Student: Which surface of the ArnR1-like winged helix-turn-helix domain-containing protein, from candidate division MSBL1, does this nanobody cover? I have both chains, numbered sequentially from the first residue.
Target sequence: MARSRCEIVSDILETVKNENDCKKTTIIRLANLDWDMASKYLNDLDKDGFLESFEDESKGNEVFELSKKGKLLLKSLKKIRKICTIL
Starting nanobody: QVQLVEYGGGSVQAGGYLRLSCVASGSISKLDLMGWYRQAPGKERELVASILDDGYTTYADSVKGRFTISRDNAKNTVYLQMNSLKPEDTAVYYCAAGSDDRGGQEYWGQGTQVTVSS

Backbone model:
């Protein structure tokens, strides 16, 4: 069953919120994406200021966190999902 | 730079099997994810299966129960065992790989043709 773009974004943001040291492969695993989709969504979310990324000093991994704007977007998407059956 | 080379494509009859392999070479630091995509004429490229370096697998619904992905991290090689092949599995199969490293790139092979005839 195909998710809408808003559902995918919500799942990504939820994953980033809930996971320590949230890597791209963490997002692929927990938001049920493939590499190509994850790359496109993460690039868009970063460009639009919903995510911040940092390098993990010990492993060199790119780690994602929600920006202030990203936290607000997730809150809004969760409220919409509660109202609608598709979120 | 990482190069991916696919092996094992070919033509088979419906109900048959093939095993694909993909070898990564070059300046490899780590490959956190390897996998297979396919593209049939006139269709968008779609995920077939992927596998993380810890063994976690993901499959497209259309291949679950028929295809098995595995990897050998020491050889930087990913395998796709394709059983119970159907004509709709006909496509060019591409190997893909990626890493969690900052600035890490997505790598793609040139593709191998799989043809399943009725």
């Amino acid at each position: 069953m195909a998710r809408s773009r808003c559902e995918i974004v919500s799942d990504i943001l939820e994953t980033v919120k809930n996971e320590n040291d949230c890597k791209k492969t963490t997002i692929i695993r927990l938001a049920n994406l493939d590499w190509d989709m994850a790359s496109k969504y993460l690039n868009d979310l970063d460009k639009d200021g919903f995510l911040e990324s940092f390098e993990d000093e010990s492993k060199g991994n790119e780690v994602f966190e929600l920006s202030k704007k990203g936290k607000l977007l997730l809150k809004s998407l969760k409220k919409i999902r509660k109202i609608c059956t598709i979120l | 730079q990482v190069q991916l080379v696919e092996y094992g494509g070919g033509s088979v009859q419906a109900g048959g099997y093939l095993r694909l392999s993909c070898v990564a070479s070059g300046s490899i630091s780590k490959l956190d994810l390897m996998g297979w995509y396919r593209q049939a004429p006139g269709k968008e490229r779609e995920l077939v299966a992927s596998i993380l370096d810890d063994g976690y697998t993901t499959y497209a619904d259309s291949v679950k129960g028929r295809f098995t992905i595995s990897r050998d991290n020491a050889k930087n090689t990913v395998y796709l065992q394709m059983n119970s092949l159907k004509p709709e599995d006909t496509a060019v199969y591409y190997c893909a790989a990626g890493s969690d490293d900052r600035g890490g790139q997505e790598y793609w092979g040139q593709g191998t043709q799989v043809t399943v005839s009725s």

Tutor: It covers a patch built from helices, a strand and the loops beside them. The helices offer Lys24, Thr25, Ile28, Arg29, Trp35 and Asp36; the strand offers Glu55, Gly60, Asn61 and Glu62; Lys23, Leu33 and Asp34 sit in loops. So a broad aromatic lies among basic and acidic groups, with a strand edge alongside. Everything we discuss, poses and outcomes alike, is computed; no assay stands behind it.

Student: Then the starting nanobody is our template. Its Arg102, in CDR3, hydrogen-bonds to the target's Ser53 and pairs backbone to backbone with Gly60. What happens to binding of the target when the binder carries R102Y?

Tutor: Binding probably deteriorates, so the template stays. The model gives no trustworthy position for Tyr102, so the contacts can't tell us why.

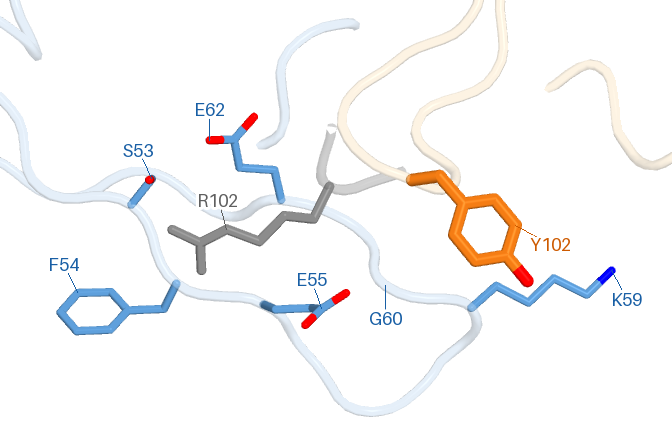
Close-up of R102Y, with the old side chain in gray, the new one in orange and target residues Ser53, Phe54, Glu55, Lys59, Gly60 and Glu62 in blue. In every panel, a dashed line is a polar contact in that particular model; the description keeps to bonds found in a majority of the models.

Student: Next is Asp54 in CDR2, which forms a salt bridge with the target's Arg29. Does D54Q weaken or strengthen binding to the target?

Tutor: Neither; predicted binding is steady, and the template is unchanged. Gln54 makes only slight contact with Arg29, and the binder's Tyr37 loses a hydrogen bond to the backbone of Trp35. Gln is polar but uncharged, so the salt bridge is gone; why that costs nothing here, the contacts don't show.

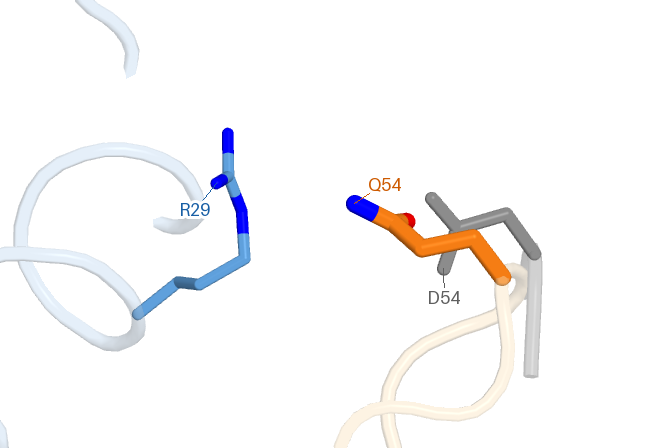
Close-up of D54Q with target residue Arg29.

Student: Tyr56, also in CDR2, packs against Arg29. If you can, please tell me: with the Y56F mutant, does the binder become less sticky toward the target?

Tutor: No, it is predicted to be equally sticky, and the template stays. Phe56 still packs against Arg29. The mutation removes only a hydroxyl, which had no hydrogen bond to the target in this pose, so the aromatic ring is probably what counts.

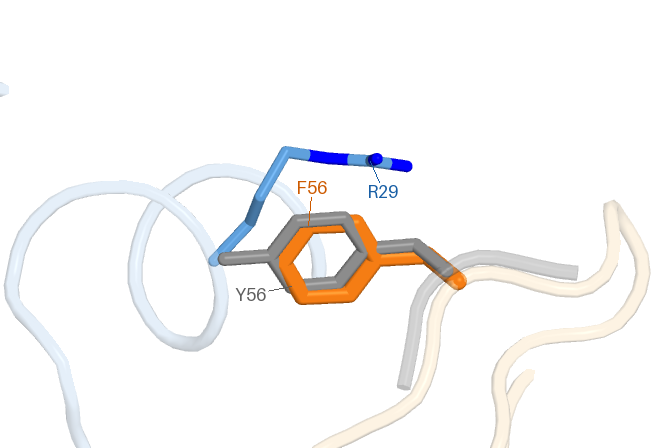
Close-up of Y56F with target residue Arg29.

Student: Back to Arg102, with its bond to Ser53 and its backbone pairing with Gly60. Does R102N reduce the binder's affinity for the target?

Tutor: Yes, by a large margin in the prediction, so the template holds. As with Tyr, the modelled position of Asn102 can't be relied on. Asn is smaller than Arg and Tyr is bulky, so size alone doesn't explain the two losses.

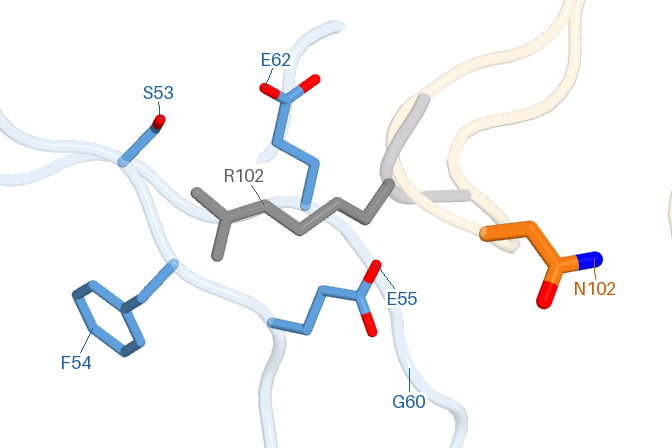
Close-up of R102N with target residues Ser53, Phe54, Glu55, Gly60 and Glu62.

Student: Gly98 in CDR3 has no side chain and only grazes the target's Trp35. What happens to binding of the target when the binder carries G98Y?

Tutor: Binding probably improves, and greatly. This mutant becomes the new template. Tyr98 packs on Lys24, Thr25 and Trp35 and hydrogen-bonds to Glu62. The whole pose shifts: binder Asp32 now packs on Thr25 and Tyr37 on Trp35, while Lys30 gives up its bond to Asn61 and ends up near the like-charged Lys23, and Leu33 leaves Ile28. The likely reason is that a large aromatic with a polar tip fills space that glycine left empty.

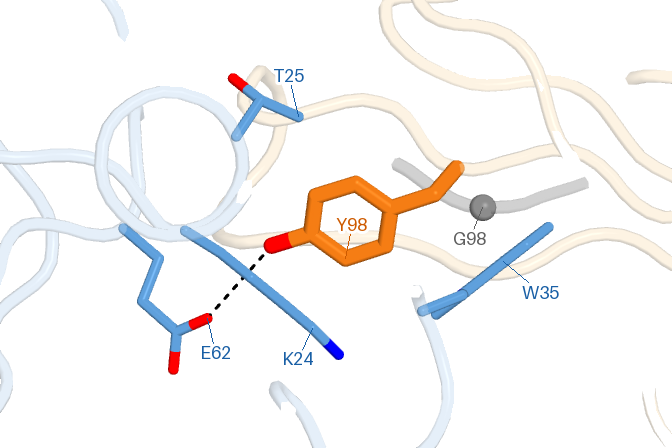
Close-up of G98Y with target residues Lys24, Thr25, Trp35 and Glu62.

Student: In this new template, Arg102 keeps its backbone pairing with Gly60 but no longer bonds to Ser53. Does R102G weaken or strengthen binding to the target?

Tutor: Neither; the prediction is level, and the G98Y template stays. Gly102 makes the same backbone pairing with Gly60. That suggests the backbone, not the arginine side chain, does the work here.

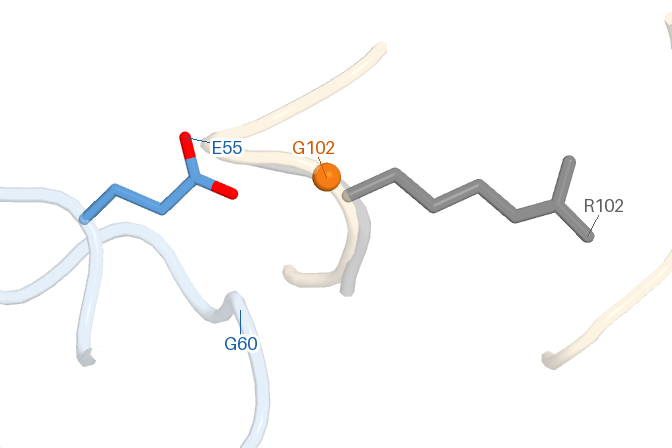
Close-up of R102G with target residues Glu55 and Gly60.

Student: Asp54 still holds its salt bridge with Arg29. If you can, please tell me: with the D54Y mutant, does the binder become less sticky toward the target?

Tutor: Yes, much less sticky by prediction, and the template stays. Tyr54 finds no steady contact with the target. Elsewhere, Tyr37 stops packing on Asp36, and the backbone of Asp101 loses its bond to Asn61. Gln also lacked the charge, yet held level in the earlier template, so the bulk of Tyr may be the greater problem.

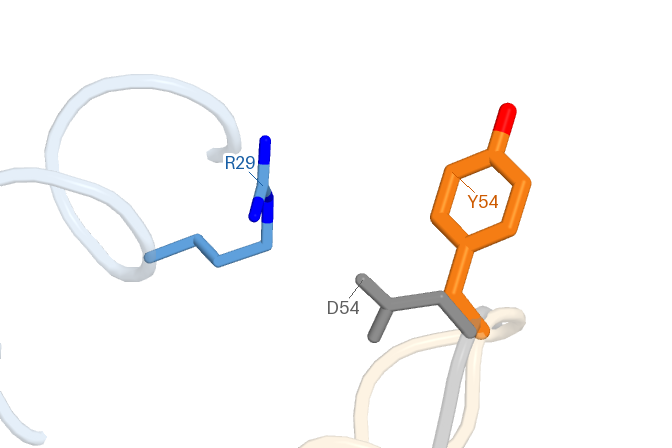
Close-up of D54Y with target residue Arg29.

Student: Tyr56 does more in this template: it packs on Ile28 and Arg29, and its side chain hydrogen-bonds to the backbone of Leu33 on the target. Does Y56R reduce the binder's affinity for the target?

Tutor: Yes, the model expects a large drop, so the template is kept. Arg56 lies against Arg29 and bonds to Asn32, but leaves Ile28 and Leu33. Placing one positive charge beside another is a plausible cause.

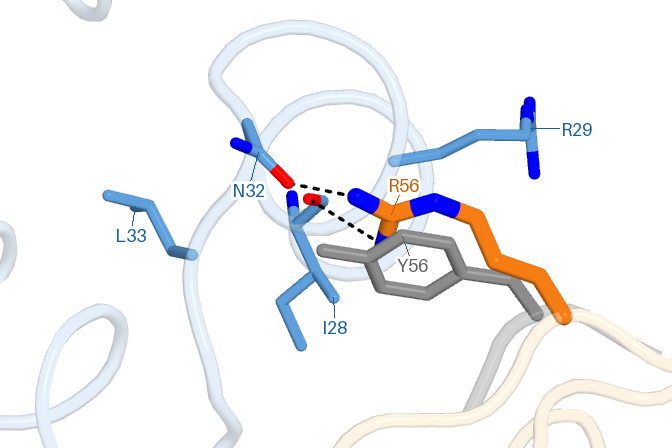
Close-up of Y56R with target residues Ile28, Arg29, Asn32 and Leu33.

Student: And the gentler change at that position, with the same starting contacts? What happens to binding of the target when the binder carries Y56F?

Tutor: Binding probably deteriorates this time, though not as severely as with Arg. The template stays. Phe56 still packs on Ile28 and Arg29, but the bond to Leu33 is gone, as is the backbone bond from Asp101 to Asn61. In the first template the hydroxyl had no such partner, which may be why losing it cost nothing there.

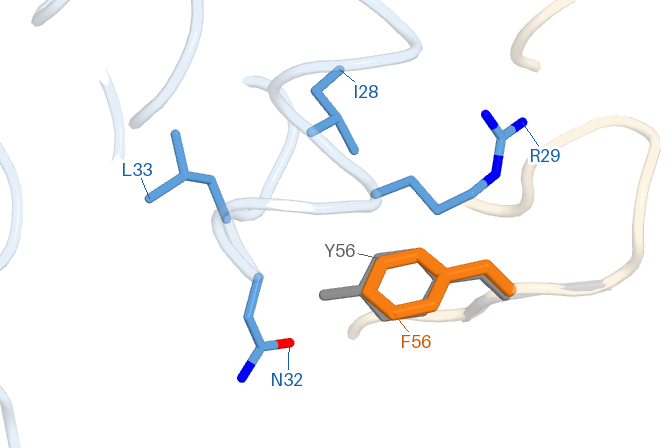
Close-up of Y56F with target residues Ile28, Arg29, Asn32 and Leu33.

Student: Glu106, towards the end of CDR3, packs on Trp35. Does E106D weaken or strengthen binding to the target?

Tutor: Neither; it's predicted to be steady, and the template stays. The shorter Asp106 hardly reaches Trp35. Tyr56 also loses Ile28 and its bond to Leu33, and Asp101 its backbone bond to Asn61. The negative charge is kept, but the contacts alone would suggest a loss, so they don't explain the level result.

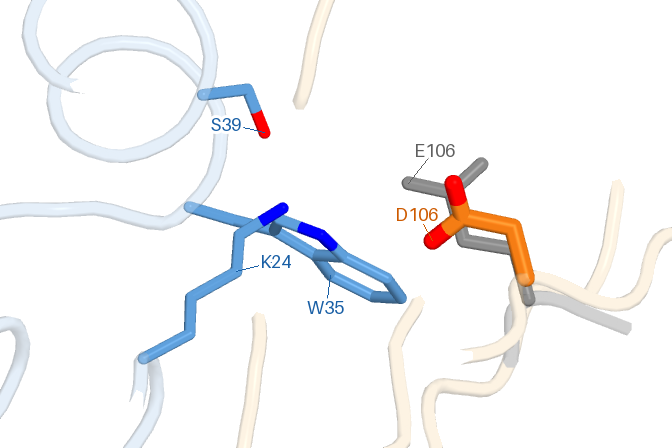
Close-up of E106D with target residues Lys24, Trp35 and Ser39.

Student: Leu52 in CDR2 packs on Thr25 and Arg29. If you can, please tell me: with the L52D mutant, does the binder become less sticky toward the target?

Tutor: Yes, far less sticky in the prediction, so the template stands. No dependable pose emerges for Asp52. A likely reason is that a small charged group can't replace the greasy packing of leucine.

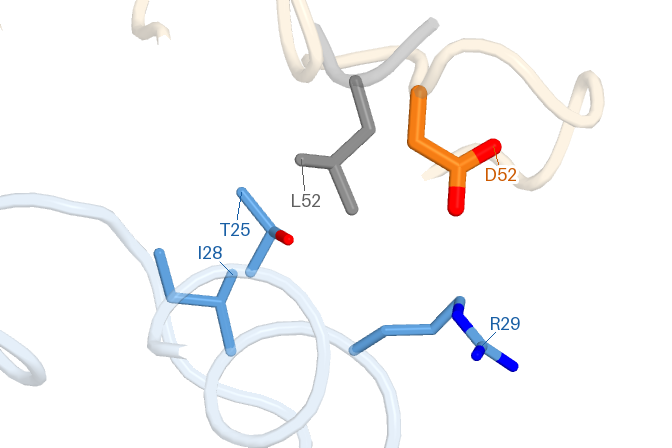
Close-up of L52D with target residues Thr25, Ile28 and Arg29.

Student: Gly103 in CDR3 pairs backbone to backbone with Gly60. Does G103L reduce the binder's affinity for the target?

Tutor: Yes, it is expected to reduce it, and the template stays. Leu103 keeps the pairing and adds packing on Glu55 and Glu62. However, Asp32 leaves Thr25, Tyr56 loses its bond to Leu33, and Asp101 its backbone bond to Asn61. A greasy side chain set against two acidic residues is probably a poor match.

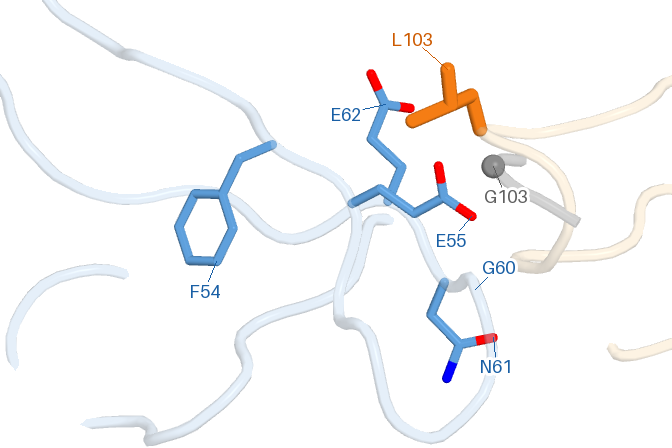
Close-up of G103L with target residues Phe54, Glu55, Gly60, Asn61 and Glu62.

Student: The binder's own Leu33, in CDR1, packs on Trp35. What happens to binding of the target when the binder carries L33F?

Tutor: Binding probably deteriorates badly, so the template remains. The model can't place Phe33 with confidence. The ring is bulkier than leucine and may not fit, but that is only a guess without a reliable pose.

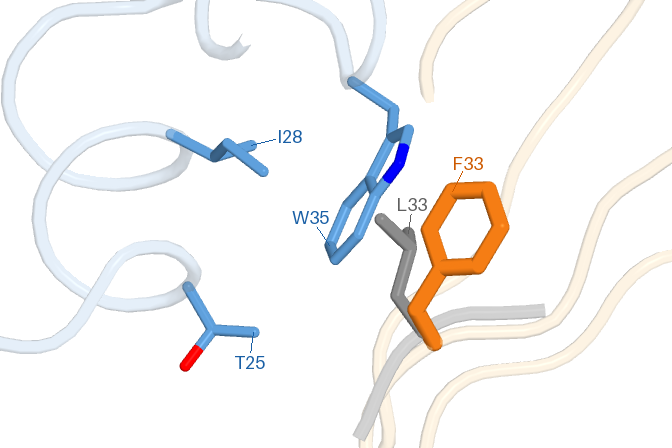
Close-up of L33F with target residues Thr25, Ile28 and Trp35.

Student: Same residue, same contact with Trp35, but a different swap. Does L33I weaken or strengthen binding to the target?

Tutor: It strengthens binding, according to the prediction, and the mutant becomes the new template, carrying G98Y and L33I. Ile33 packs on both Thr25 and Trp35. Ser50 now packs on Trp35 and Asp100 on Asn61, while Asp32 and Tyr98 leave Thr25 and Tyr56 loses its bond to Leu33. Isoleucine is as greasy as leucine and no larger, but branches closer to the backbone, which may suit this spot better.

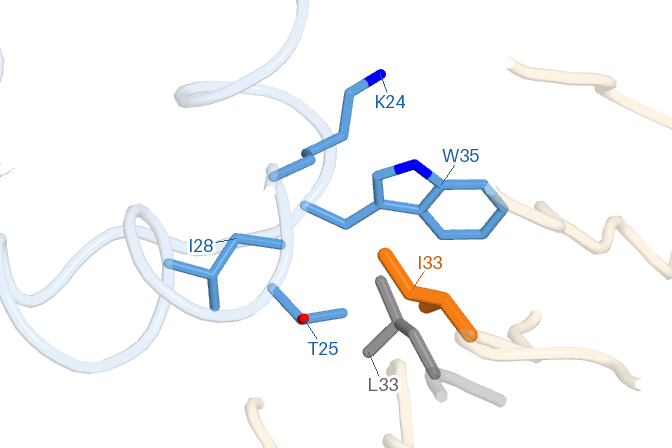
Close-up of L33I with target residues Lys24, Thr25, Ile28 and Trp35.

Student: In this template Gly104, in CDR3, only brushes Glu62. If you can, please tell me: with the G104A mutant, does the binder become less sticky toward the target?

Tutor: Yes, less sticky by prediction, and the template stays. Ala104 packs on Glu62, but neighbouring Gly103 loses its backbone pairing with Gly60. Even one added methyl may crowd the loop enough to disturb that pairing.

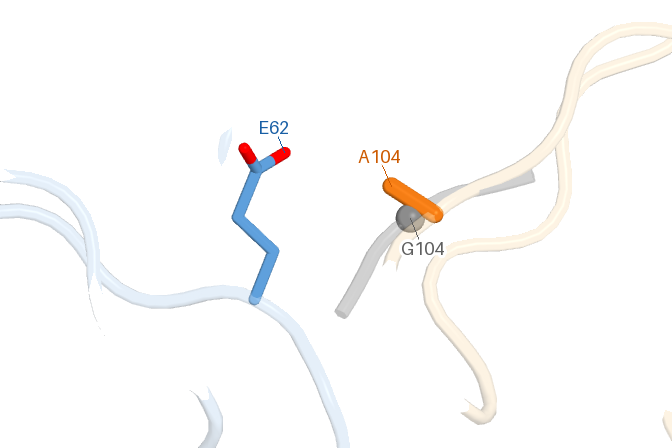
Close-up of G104A with target residue Glu62.

Student: Tyr56 now packs on Ile28 and Arg29 without the bond to Leu33. Does Y56H reduce the binder's affinity for the target?

Tutor: No, the prediction leaves it as is, and the template too. His56 packs on Arg29 but drops Ile28. It is still an aromatic ring, which may be enough here.

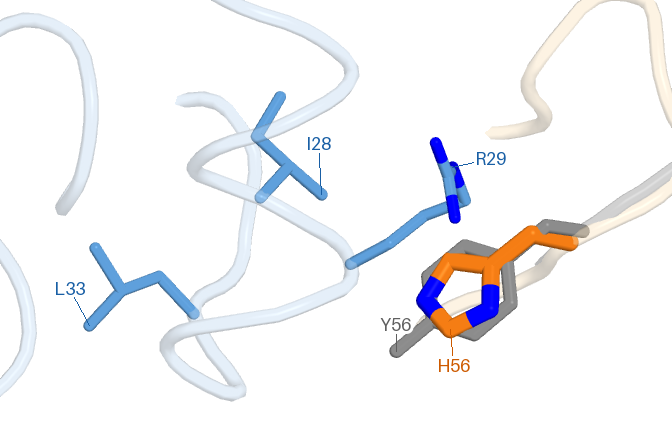
Close-up of Y56H with target residues Ile28, Arg29 and Leu33.

Student: Ser50, in CDR2, packs on Trp35. What happens to binding of the target when the binder carries S50K?

Tutor: Binding probably deteriorates sharply, so the template stays. Lys50 has no dependable pose. It is much longer than serine and charged; either could be to blame.

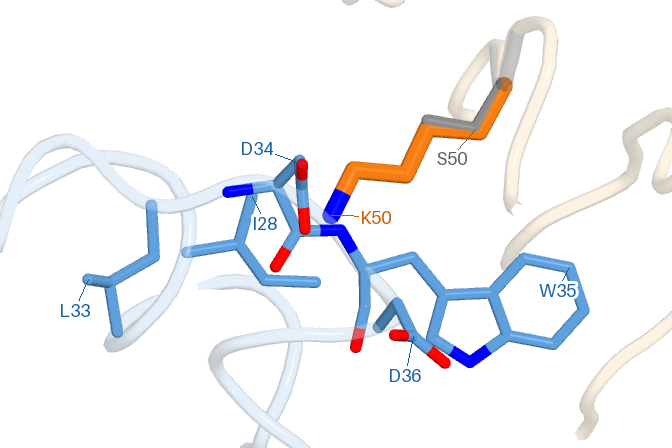
Close-up of S50K, laid onto the earlier design's pose, with target residues Ile28, Leu33, Asp34, Trp35 and Asp36.

Student: Then take a long side chain without the charge, replacing the same Ser50 contact. Does S50M weaken or strengthen binding to the target?

Tutor: It weakens binding, again by a wide predicted margin, and the template is kept. Met50 has no reliable pose either. Since Met is uncharged, length looks like the shared fault.

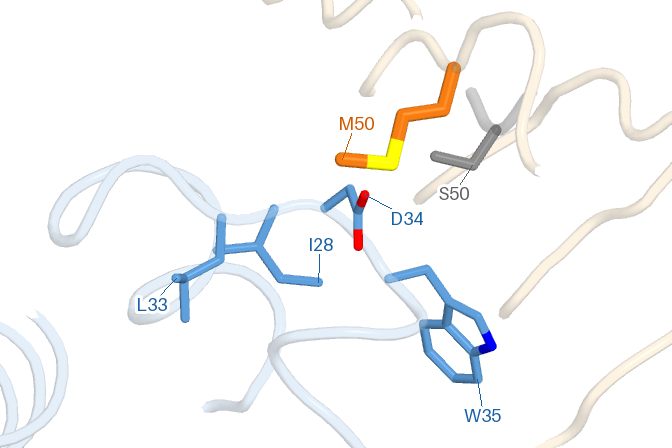
Close-up of S50M with target residues Ile28, Leu33, Asp34 and Trp35.

Student: Arg102 still pairs with Gly60 through its backbone. If you can, please tell me: with R102G in this template, does the binder become less sticky toward the target?

Tutor: No, equally sticky, the model says, and the template stays. Gly102 retains the backbone pairing, so once more the side chain seems dispensable.

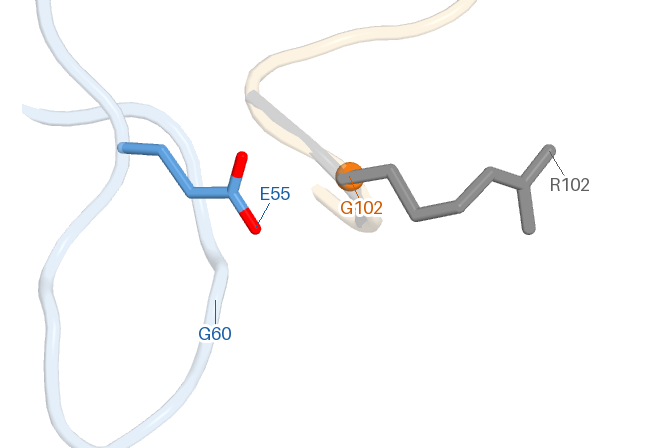
Close-up of R102G with target residues Glu55 and Gly60.

Student: So which design finishes best?

Tutor: The starting nanobody with G98Y and L33I, predicted to bind far better than the start, with a confidently modelled interface.
Final design: QVQLVEYGGGSVQAGGYLRLSCVASGSISKLDIMGWYRQAPGKERELVASILDDGYTTYADSVKGRFTISRDNAKNTVYLQMNSLKPEDTAVYYCAAYSDDRGGQEYWGQGTQVTVSS

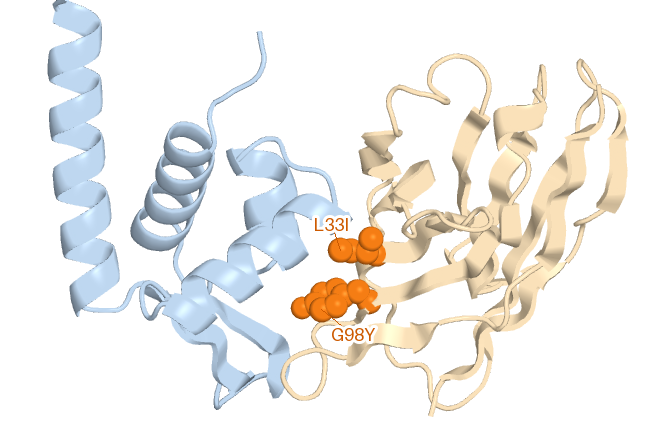
The whole final complex, with the target in pale blue, the binder in pale orange and the side chains that differ from the start as orange spheres.

Student: What does this target want from a binder, then?

Tutor: Above all, the predictions favor dressing Trp35 well. They favor a tyrosine at 98, which also reaches Lys24 and Glu62, a compact, branched isoleucine at 33 rather than a bulky phenylalanine, and a small serine at 50, where both long side chains tried fare badly.

Around Thr25 and Arg29, they favor greasy Leu52 over a charged aspartate. At 56 they favor an aromatic ring: tyrosine is the safest, histidine holds level in the last template, phenylalanine's result depends on the template, and arginine does poorly beside Arg29. Asp54 pairs with Arg29; glutamine is tolerated in the first template, but tyrosine is costly in the next.

Along the strand, backbone pairing with Gly60 and Glu62 matters more than side chains. The predictions favor keeping glycine at 103 and 104. At 102, arginine and glycine serve equally well in the later templates, while tyrosine and asparagine lose ground in the first, for reasons the contacts leave open. At 106, glutamate and aspartate look interchangeable. Asp100, which forms a salt bridge with Lys23 and pairs with Glu62, was never varied, so its importance is only inferred.